Scientist: How does a nanobody grip a largely helical surface where acidic side chains sit among hydrophobic ones and glycines, which offer only backbone? That is the problem at this site on an antibiotic biosynthesis monooxygenase from the FCB group.

The target sequence is MTENIFWLFEAVIKPGEYDNFKTVMEEMIASTEQEPGTSNYEFFLNADRTVCHIYERYADSDAALTHVGNFGANFAERFMASVEPKKFVVYGPASDPLKEVLDGFGVEYMTPLDGFAK

The starting nanobody, numbered sequentially along its chain, is QVQLQESGGGLEQAGDSLRLSCAASGLTYDFYILGWFRQAPGKEREFVAYINSKGNRTYYTNSVKGRFTISRDNAKNTVYLQMNSLKPEDTAVYYCARVVFALKPVDESEYDYWGQGTQVTVSS

Modelled complex:
């Protein structure tokens, strides 16, 4: 198993907030693309454009902490104003420092069992 | 505009208990970290405790561990600091503070909104 940390974040976009959500999303993507330890940062919408899934993959817990620090410093206020968080599932061997930071989102942690990642 | 209002301060004797409240207003969401800080006369403001947005993680400065308990009621946008076994060294103005998210909530520079403070005085 790898040291990678990855997660699925599900949020409902608040009525009337789609344009604000899109603006902060685009800024978050641009910022996150500069993070050397982030391998995936992808936003998906359901058919009626009201529910967003965000898939994120990090080299390890320190890379995830770097990303979450950037999120907190630059985007958290606007992002949380535009969405209602619904579900946050974190996969991988998350460190205690990472869990301390993420637990405020109501995370379900899934630790490795078996499989491979190429 | 986010506003924070502390209440519950007062004059107590050593060994007594006191509960502080911090009511937050002007919020459109309930995702944020709240911290309590205190400033004694002639000293710098110091961290006391914080609670994360879900309320499932708390942290205390060493001098208050086991005596103080931080809790929150998100339906009321209110955070509490229960202070038991009070000591004269707990005498200070107590401030609540808020940030949506921070890596180091013990660091006062992380917080963007502050209350006016409430005086707690503990006599021996």
């Amino acid at each position: 198993m790898t040291e990678n940390i990855f997660w699925l974040f599900e949020a409902v976009i608040k009525p009337g907030e789609y344009d604000n959500f899109k603006t902060v999303m685009e800024e978050m993507i641009a910022s996150t693309e500069q993070e050397p330890g982030t391998s995936n940062y992808e936003f998906f919408l359901n058919a009626d454009r009201t529910v967003c899934h965000i898939y994120e993959r990090y080299a390890d817990s320190d890379a995830a902490l770097t990303h979450v620090g950037n999120f907190g410093a630059n985007f958290a206020e606007r992002f949380m104003a535009s969405v209602e968080p619904k579900k946050f599932v974190v996969y991988g061997p998350a460190s205690d420092p990472l869990k301390e930071v993420l637990d405020g989102f109501g995370v379900e942690y899934m630790t490795p069992l078996d499989g491979f990642a190429k | 505009q986010v506003q924070l209002q502390e209440s519950g301060g007062g004059l107590e004797q050593a060994g007594d208990s006191l509960r502080l409240s911090c009511a937050a207003s002007g919020l459109t969401y309930d995702f944020y970290i709240l911290g309590w800080f205190r400033q004694a006369p002639g000293k710098e403001r110091e961290f006391v405790a914080y609670i994360n947005s879900k309320g499932n993680r708390t942290y205390y400065t060493n001098s208050v561990k086991g005596r103080f308990t931080i809790s929150r009621d998100n339906a009321k946008n209110t955070v509490y600091l229960q202070m038991n076994s009070l000591k004269p060294e707990d005498t200070a103005v107590y401030y609540c503070a808020r940030v949506v998210f921070a890596l180091k909530p013990v660091d006062e520079s992380e917080y963007d909104y502050w209350g006016q403070g409430t005086q707690v005085t503990v006599s021996s």

Colleague: All structures and outcomes here are computed rather than measured. Each mutant is built on, and compared with, the best design so far, which we call the reference.

Scientist: Could you check whether K54→H/N56→Y, in CDR2, gives the target a stronger partner than the starting design?

Colleague: No, a weaker one is predicted. Binder K54 lies against target G104 and G106, and binder N56 hydrogen-bonds to the backbone of target D103. The mutant has no reliable pose. Rings may fit poorly here, but neither edit is tested alone.

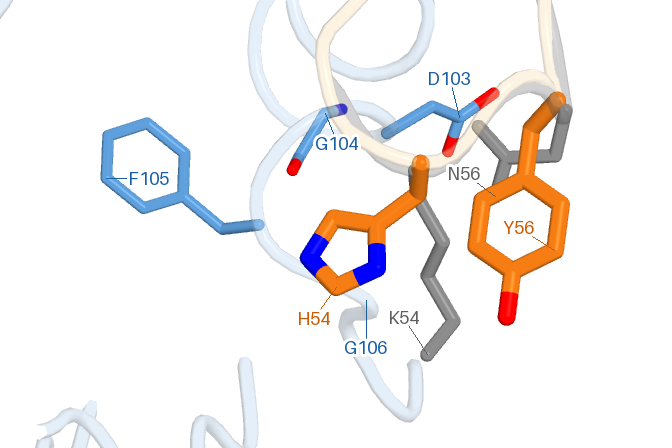
K54→H/N56→Y near target D103, G104 and G106, with old side chains gray, new ones orange and target residues blue. Dashes in these pictures mark polar contacts in a single prediction; only those that persist from model to model count as bonds in the text.

Scientist: Does F101→V, in CDR3, strengthen the binder's hold?

Colleague: Yes, predicted binding strengthens, and this becomes the reference. The phenylalanine touches target V68, G72, V101 and F105. The valine keeps G72 and F105 and trades the others for F71. A compact hydrophobic group probably sits more comfortably against these helices.

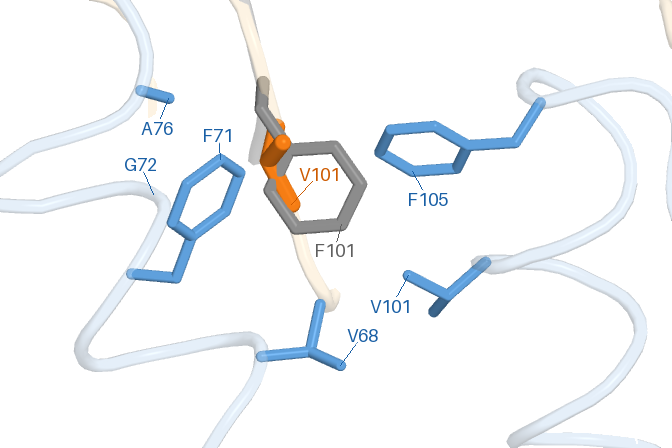
F101→V among target V68, F71, G72, V101 and F105.

Scientist: Might S53→Q/K54→N, in CDR2, make a weaker binder?

Colleague: Not weaker; stronger, in fact, by prediction, so both edits carry forward. Position 53 exchanges a hydrogen bond to the target's G104 backbone for packing there. Position 54 leaves target G106, keeps G104 and bonds to the D103 backbone, a natural partner for an amide. In CDR3, binder L103 gains target V68 while binder V101 loses G72. Neither edit can take the credit alone.

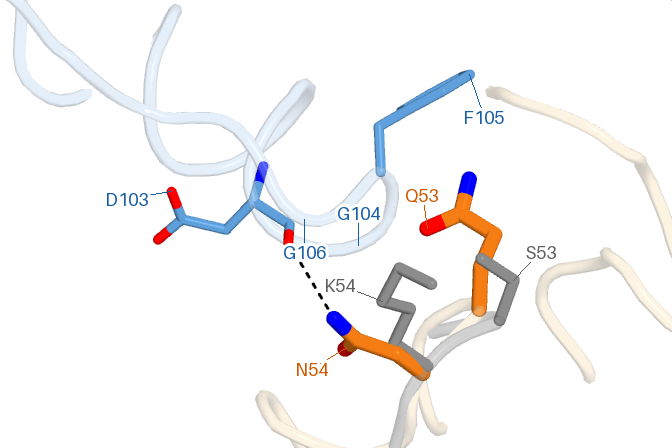
S53→Q/K54→N beside target D103, G104 and G106.

Scientist: Assess whether K104→S/Y113→H, in CDR3, damages binding.

Colleague: It doesn't; modelled binding is about stable, and the reference stays. Binder position 104 has no lasting target contact with either residue. Binder Y113 only grazes target E77, whereas histidine hydrogen-bonds to it, with no evident benefit.

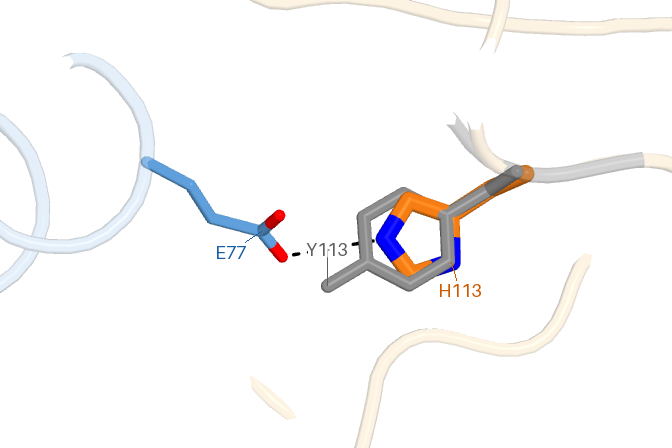
Y113→H near target E77.

Scientist: How would Y113→H alone change engagement with the target?

Colleague: It leaves predicted engagement essentially unchanged and isn't kept. The bond to target E77 again replaces a glancing contact. That glutamate already pairs with binder Y29 and R98, so another partner may add little.

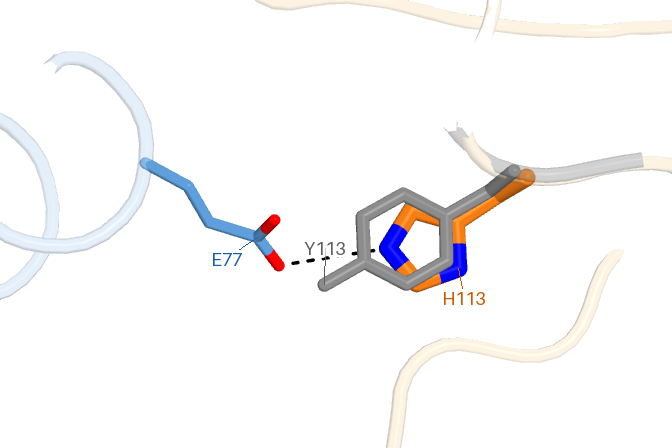
Y113→H on its own, beside target E77.

Scientist: Is R57→K/V101→F, spanning CDR2 and CDR3, an upgrade over the reference?

Colleague: No, it's a large predicted downgrade. Lysine keeps the arginine's salt bridge to target D103 and adds one to E100. Phenylalanine regains its original contacts at the expense of target F71, while binder L103 loses target L65 and V68. The ring may crowd that leucine, consistent with valine's earlier advantage, though lysine's share is unknown.

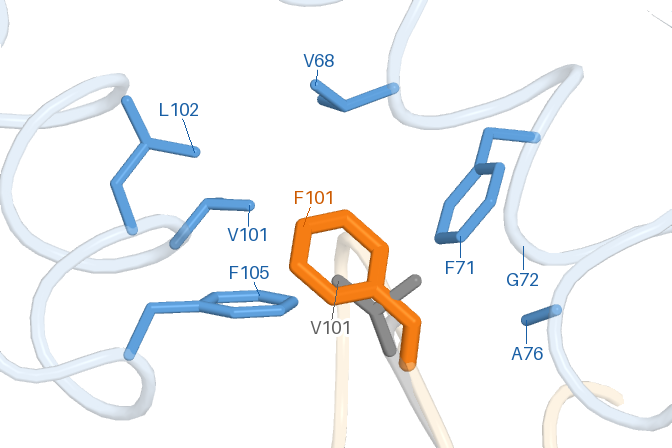
V101→F among target V68, F71, G72, V101 and F105.

Scientist: Does N54→S/R57→Y, in CDR2, give the target a stronger partner?

Colleague: No, the prediction is a far weaker one, with no dependable pose. In the reference, binder N54 bonds to the target's D103 backbone, while R57 rests against E100 and forms a salt bridge with D103. Tyrosine cannot supply that positive charge, a plausible cause, although serine may contribute.

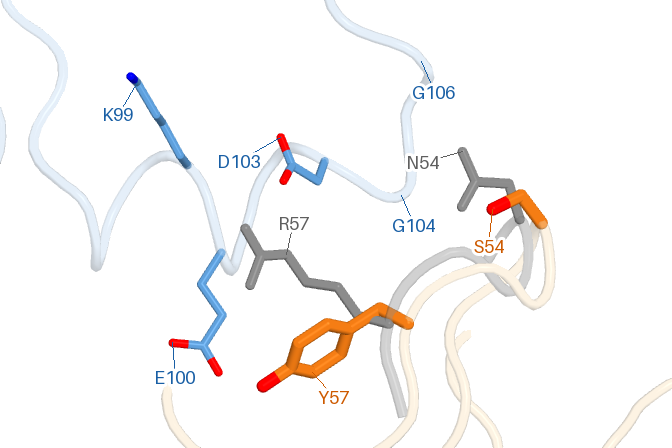
N54→S/R57→Y laid onto the reference's pose, near target E100, D103 and G104.

Scientist: Does R98→N, in CDR3, strengthen the hold?

Colleague: No, computed binding gets weaker. The arginine's salt bridge to target E77 disappears, and asparagine finds no steady partner. Binder Y29 also loses its bond to E77 and its contact with A81. Binder Y113 picks up a bond to E77, but that apparently cannot replace a charge pair.

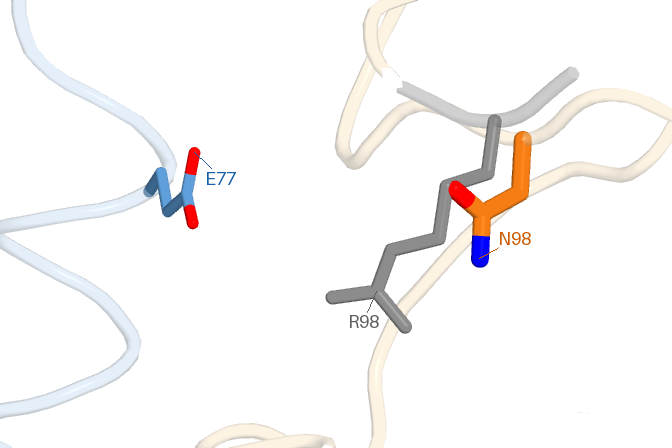
R98→N near target E77.

Scientist: I wonder whether Q53→T/R57→H, in CDR2, makes a weaker binder.

Colleague: Yes, a much weaker one is predicted, and its placement is uncertain. The edits replace the glutamine against target G104 and the arginine paired with D103. Histidine is shorter and mostly neutral, so it probably substitutes poorly, but threonine's effect can't be separated.

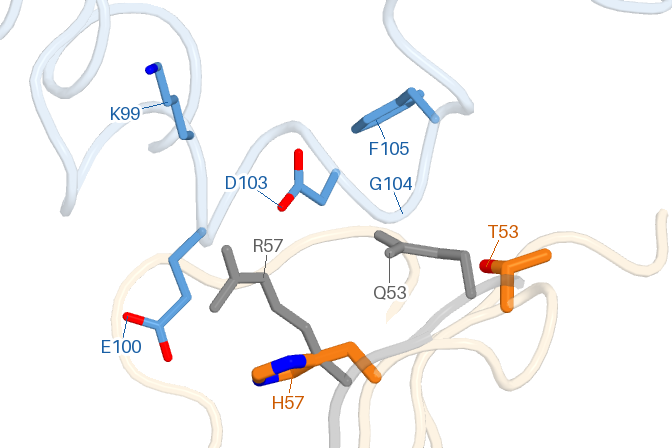
Q53→T/R57→H near target E100, D103 and G104.

Scientist: Assess whether K104→S alone damages binding.

Colleague: It doesn't; predicted binding holds about level, and the reference stands. Neither lysine nor serine keeps contact with the target, which likely explains why this CDR3 position tolerates the swap.

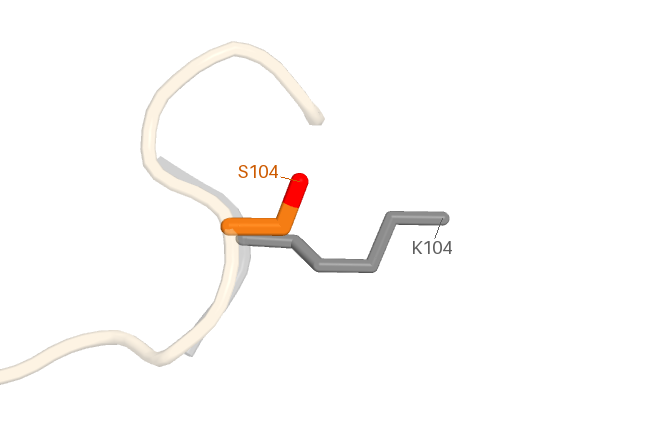
K104→S, with no target residue close enough to draw.

Scientist: How would Q53→K/R57→P, in CDR2, change engagement?

Colleague: It sharply weakens modelled engagement, and no convincing pose emerges. Proline removes the charge facing target E100 and D103 and constrains the binder's backbone. Lysine at 53, where glutamine meets target G104, evidently doesn't compensate and could itself be harmful.

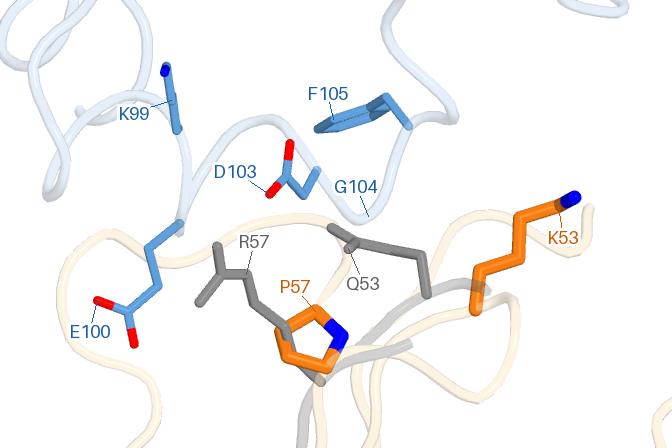
Q53→K/R57→P near target E100, D103 and G104.

Scientist: Is Y29→R, in CDR1, an upgrade?

Colleague: No, it's a steep downgrade in the prediction. Tyrosine hydrogen-bonds to target E77 and lies against M80 and A81, while arginine merely brushes M80. Binder F31 shifts from target G104 toward P85, and hydrogen bonds from binder T28 to target K14 and binder N56 to target D103 vanish. Despite the nearby acid, this spot seems to favor a ring with a polar tip over a positive charge.

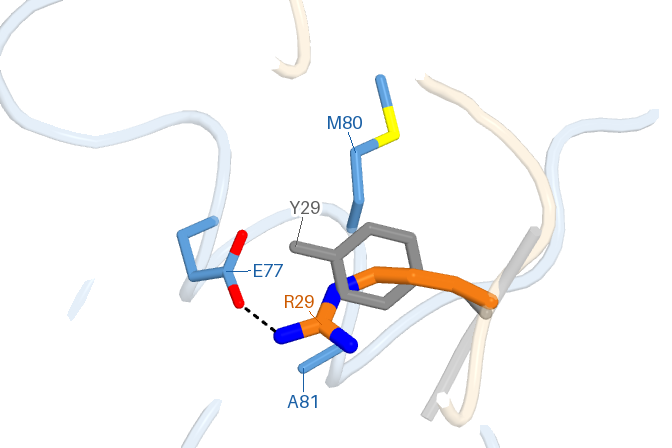
Y29→R beside target E77, M80 and A81.

Scientist: Could you check whether N52→D, in CDR2, gives the target a stronger partner?

Colleague: No, it is expected to be weaker. Asparagine lightly touches target D103 and G104. Aspartate sits against G104, but binder N56 loses its bond to the D103 backbone. A negative charge so near the target's aspartate is probably repelled.

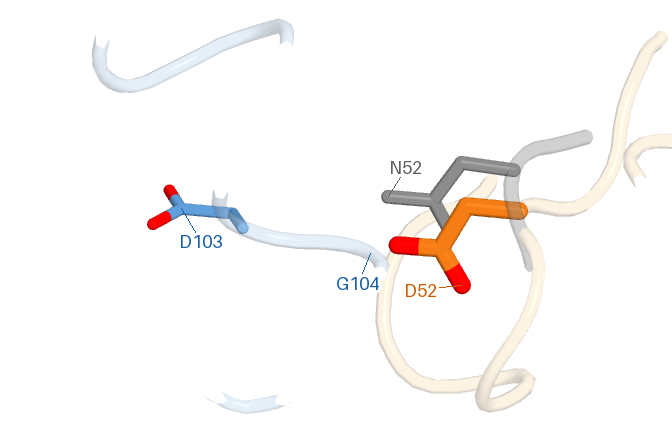
N52→D beside target D103 and G104.

Scientist: Does Q53→Y, in the same loop, strengthen the hold?

Colleague: No, predicted binding gets far weaker. Tyrosine scarcely reaches target G104, where glutamine packs. Binder N54 loses both its D103 backbone bond and its G104 contact, and binder F31 leaves target M80. The bulky ring may keep the loop from lying close.

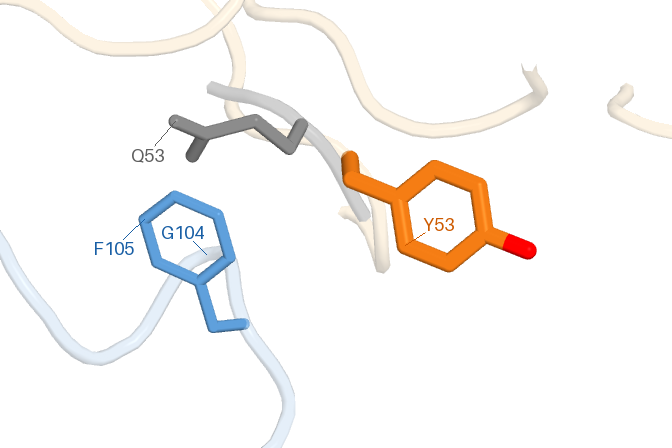
Q53→Y near target G104 and F105.

Scientist: Might N56→S, also in CDR2, make a weaker binder?

Colleague: Not weaker; the prediction is stronger, and this becomes the reference. Serine gives up the asparagine's bond to the target's D103 backbone and only skims D103 and G104, while binder V101 regains target G72. Perhaps a smaller residue lets the loops settle better, but the contacts don't fully explain the gain.

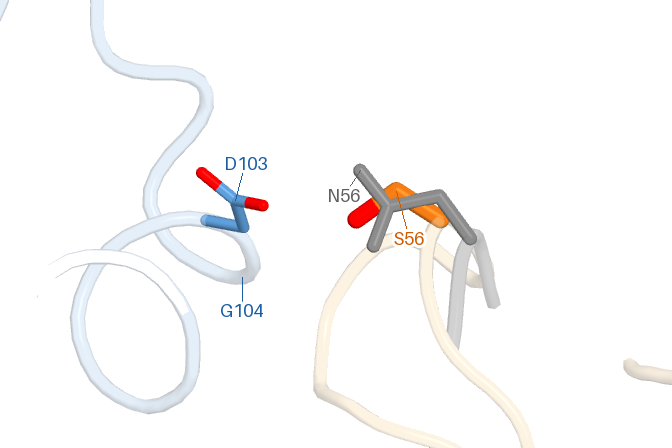
N56→S beside target D103 and G104.

Scientist: Assess whether A102→D, in CDR3, damages binding.

Colleague: It does; computed binding suffers badly. Both residues make only marginal contact with target V101, so the contacts offer no explanation. A charge between binder V101 and L103 might be costly to shield from water as those hydrophobic neighbors dock.

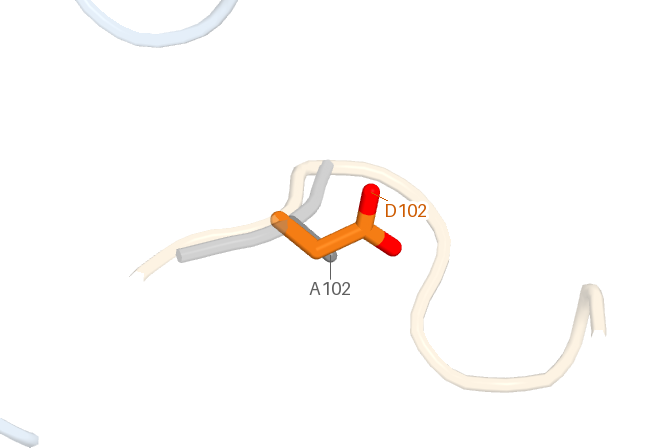
A102→D, with no target residue close enough to draw.

Scientist: How would Y29→T/Q53→L, in CDR1 and CDR2, change engagement?

Colleague: It greatly weakens predicted engagement. Threonine keeps target M80 but loses E77 and A81, and leucine hardly meets G104. Binder N54 loses its bond to target D103, and R57 its packing there. New contacts from binder T28 to target E77 and binder V101 to target A76 don't compensate. Either edit could be responsible.

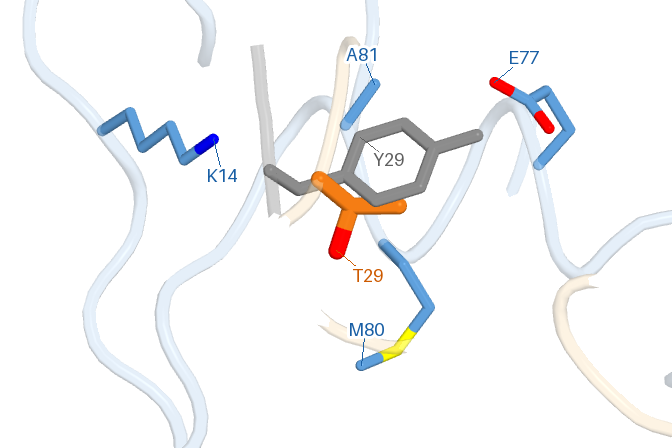
Y29→T near target K14, E77, M80 and A81.

Scientist: Is Y29→M/V100→G, in CDR1 and CDR3, an upgrade?

Colleague: No, it's a major predicted downgrade. Methionine holds none of the tyrosine's contacts. Valine packs against target A76 and E77, whereas glycine just grazes A76 and F105. Binder T28 loses target K14, and binder F31 trades M80 and F105 for P85, though binder Q53 gains F105. Removing the ring and the valine side chain together probably unseats CDR1.

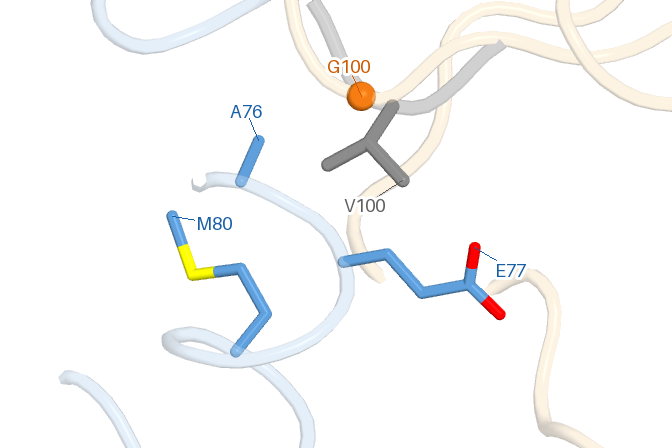
V100→G near target A76, E77 and M80.

Scientist: Which design is best overall?

Colleague: The one carrying S53→Q/K54→N/N56→S/F101→V. It is predicted to bind far better than the start, with a confidently modelled interface.

Its sequence is QVQLQESGGGLEQAGDSLRLSCAASGLTYDFYILGWFRQAPGKEREFVAYINQNGSRTYYTNSVKGRFTISRDNAKNTVYLQMNSLKPEDTAVYYCARVVVALKPVDESEYDYWGQGTQVTVSS

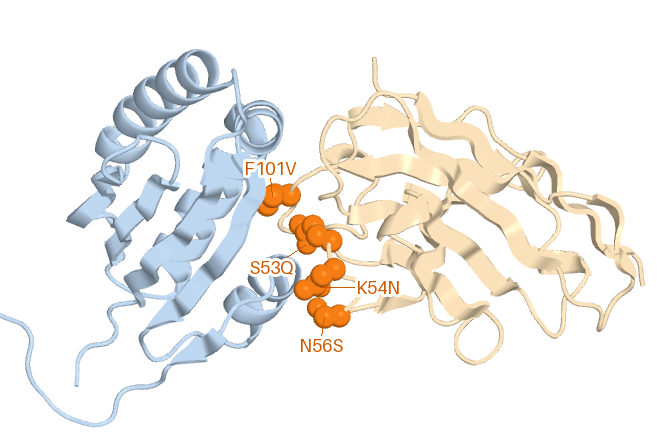
The final complex, with the target pale blue, the binder pale orange and side chains that differ from the start as orange spheres.

Scientist: So what does this target want from a binder?

Colleague: The predictions favor aliphatic side chains in CDR3 against the target's helices: binder V100 on A76 and E77, V101 on F71, G72 and F105, and L103 on L65, V68, G69 and the target's V101. In CDR1 they favor aromatics, with Y29 spanning target E77, M80 and A81, and F31 covering M80, G104 and F105.

They also favor arginines at binder 98 and 57, opposite target E77 and D103, although R57 is only ever changed alongside another residue. Around target D103 and G104, neutral polar residues do best: binder N52, Q53, N54 and a small serine at 56.

They argue against rings at binder 53 and 101, aspartate at 52 or 102, and giving up Y29. The swaps at 104 and 113 make little difference, and an added hydrogen bond or salt bridge does not by itself mean better predicted binding.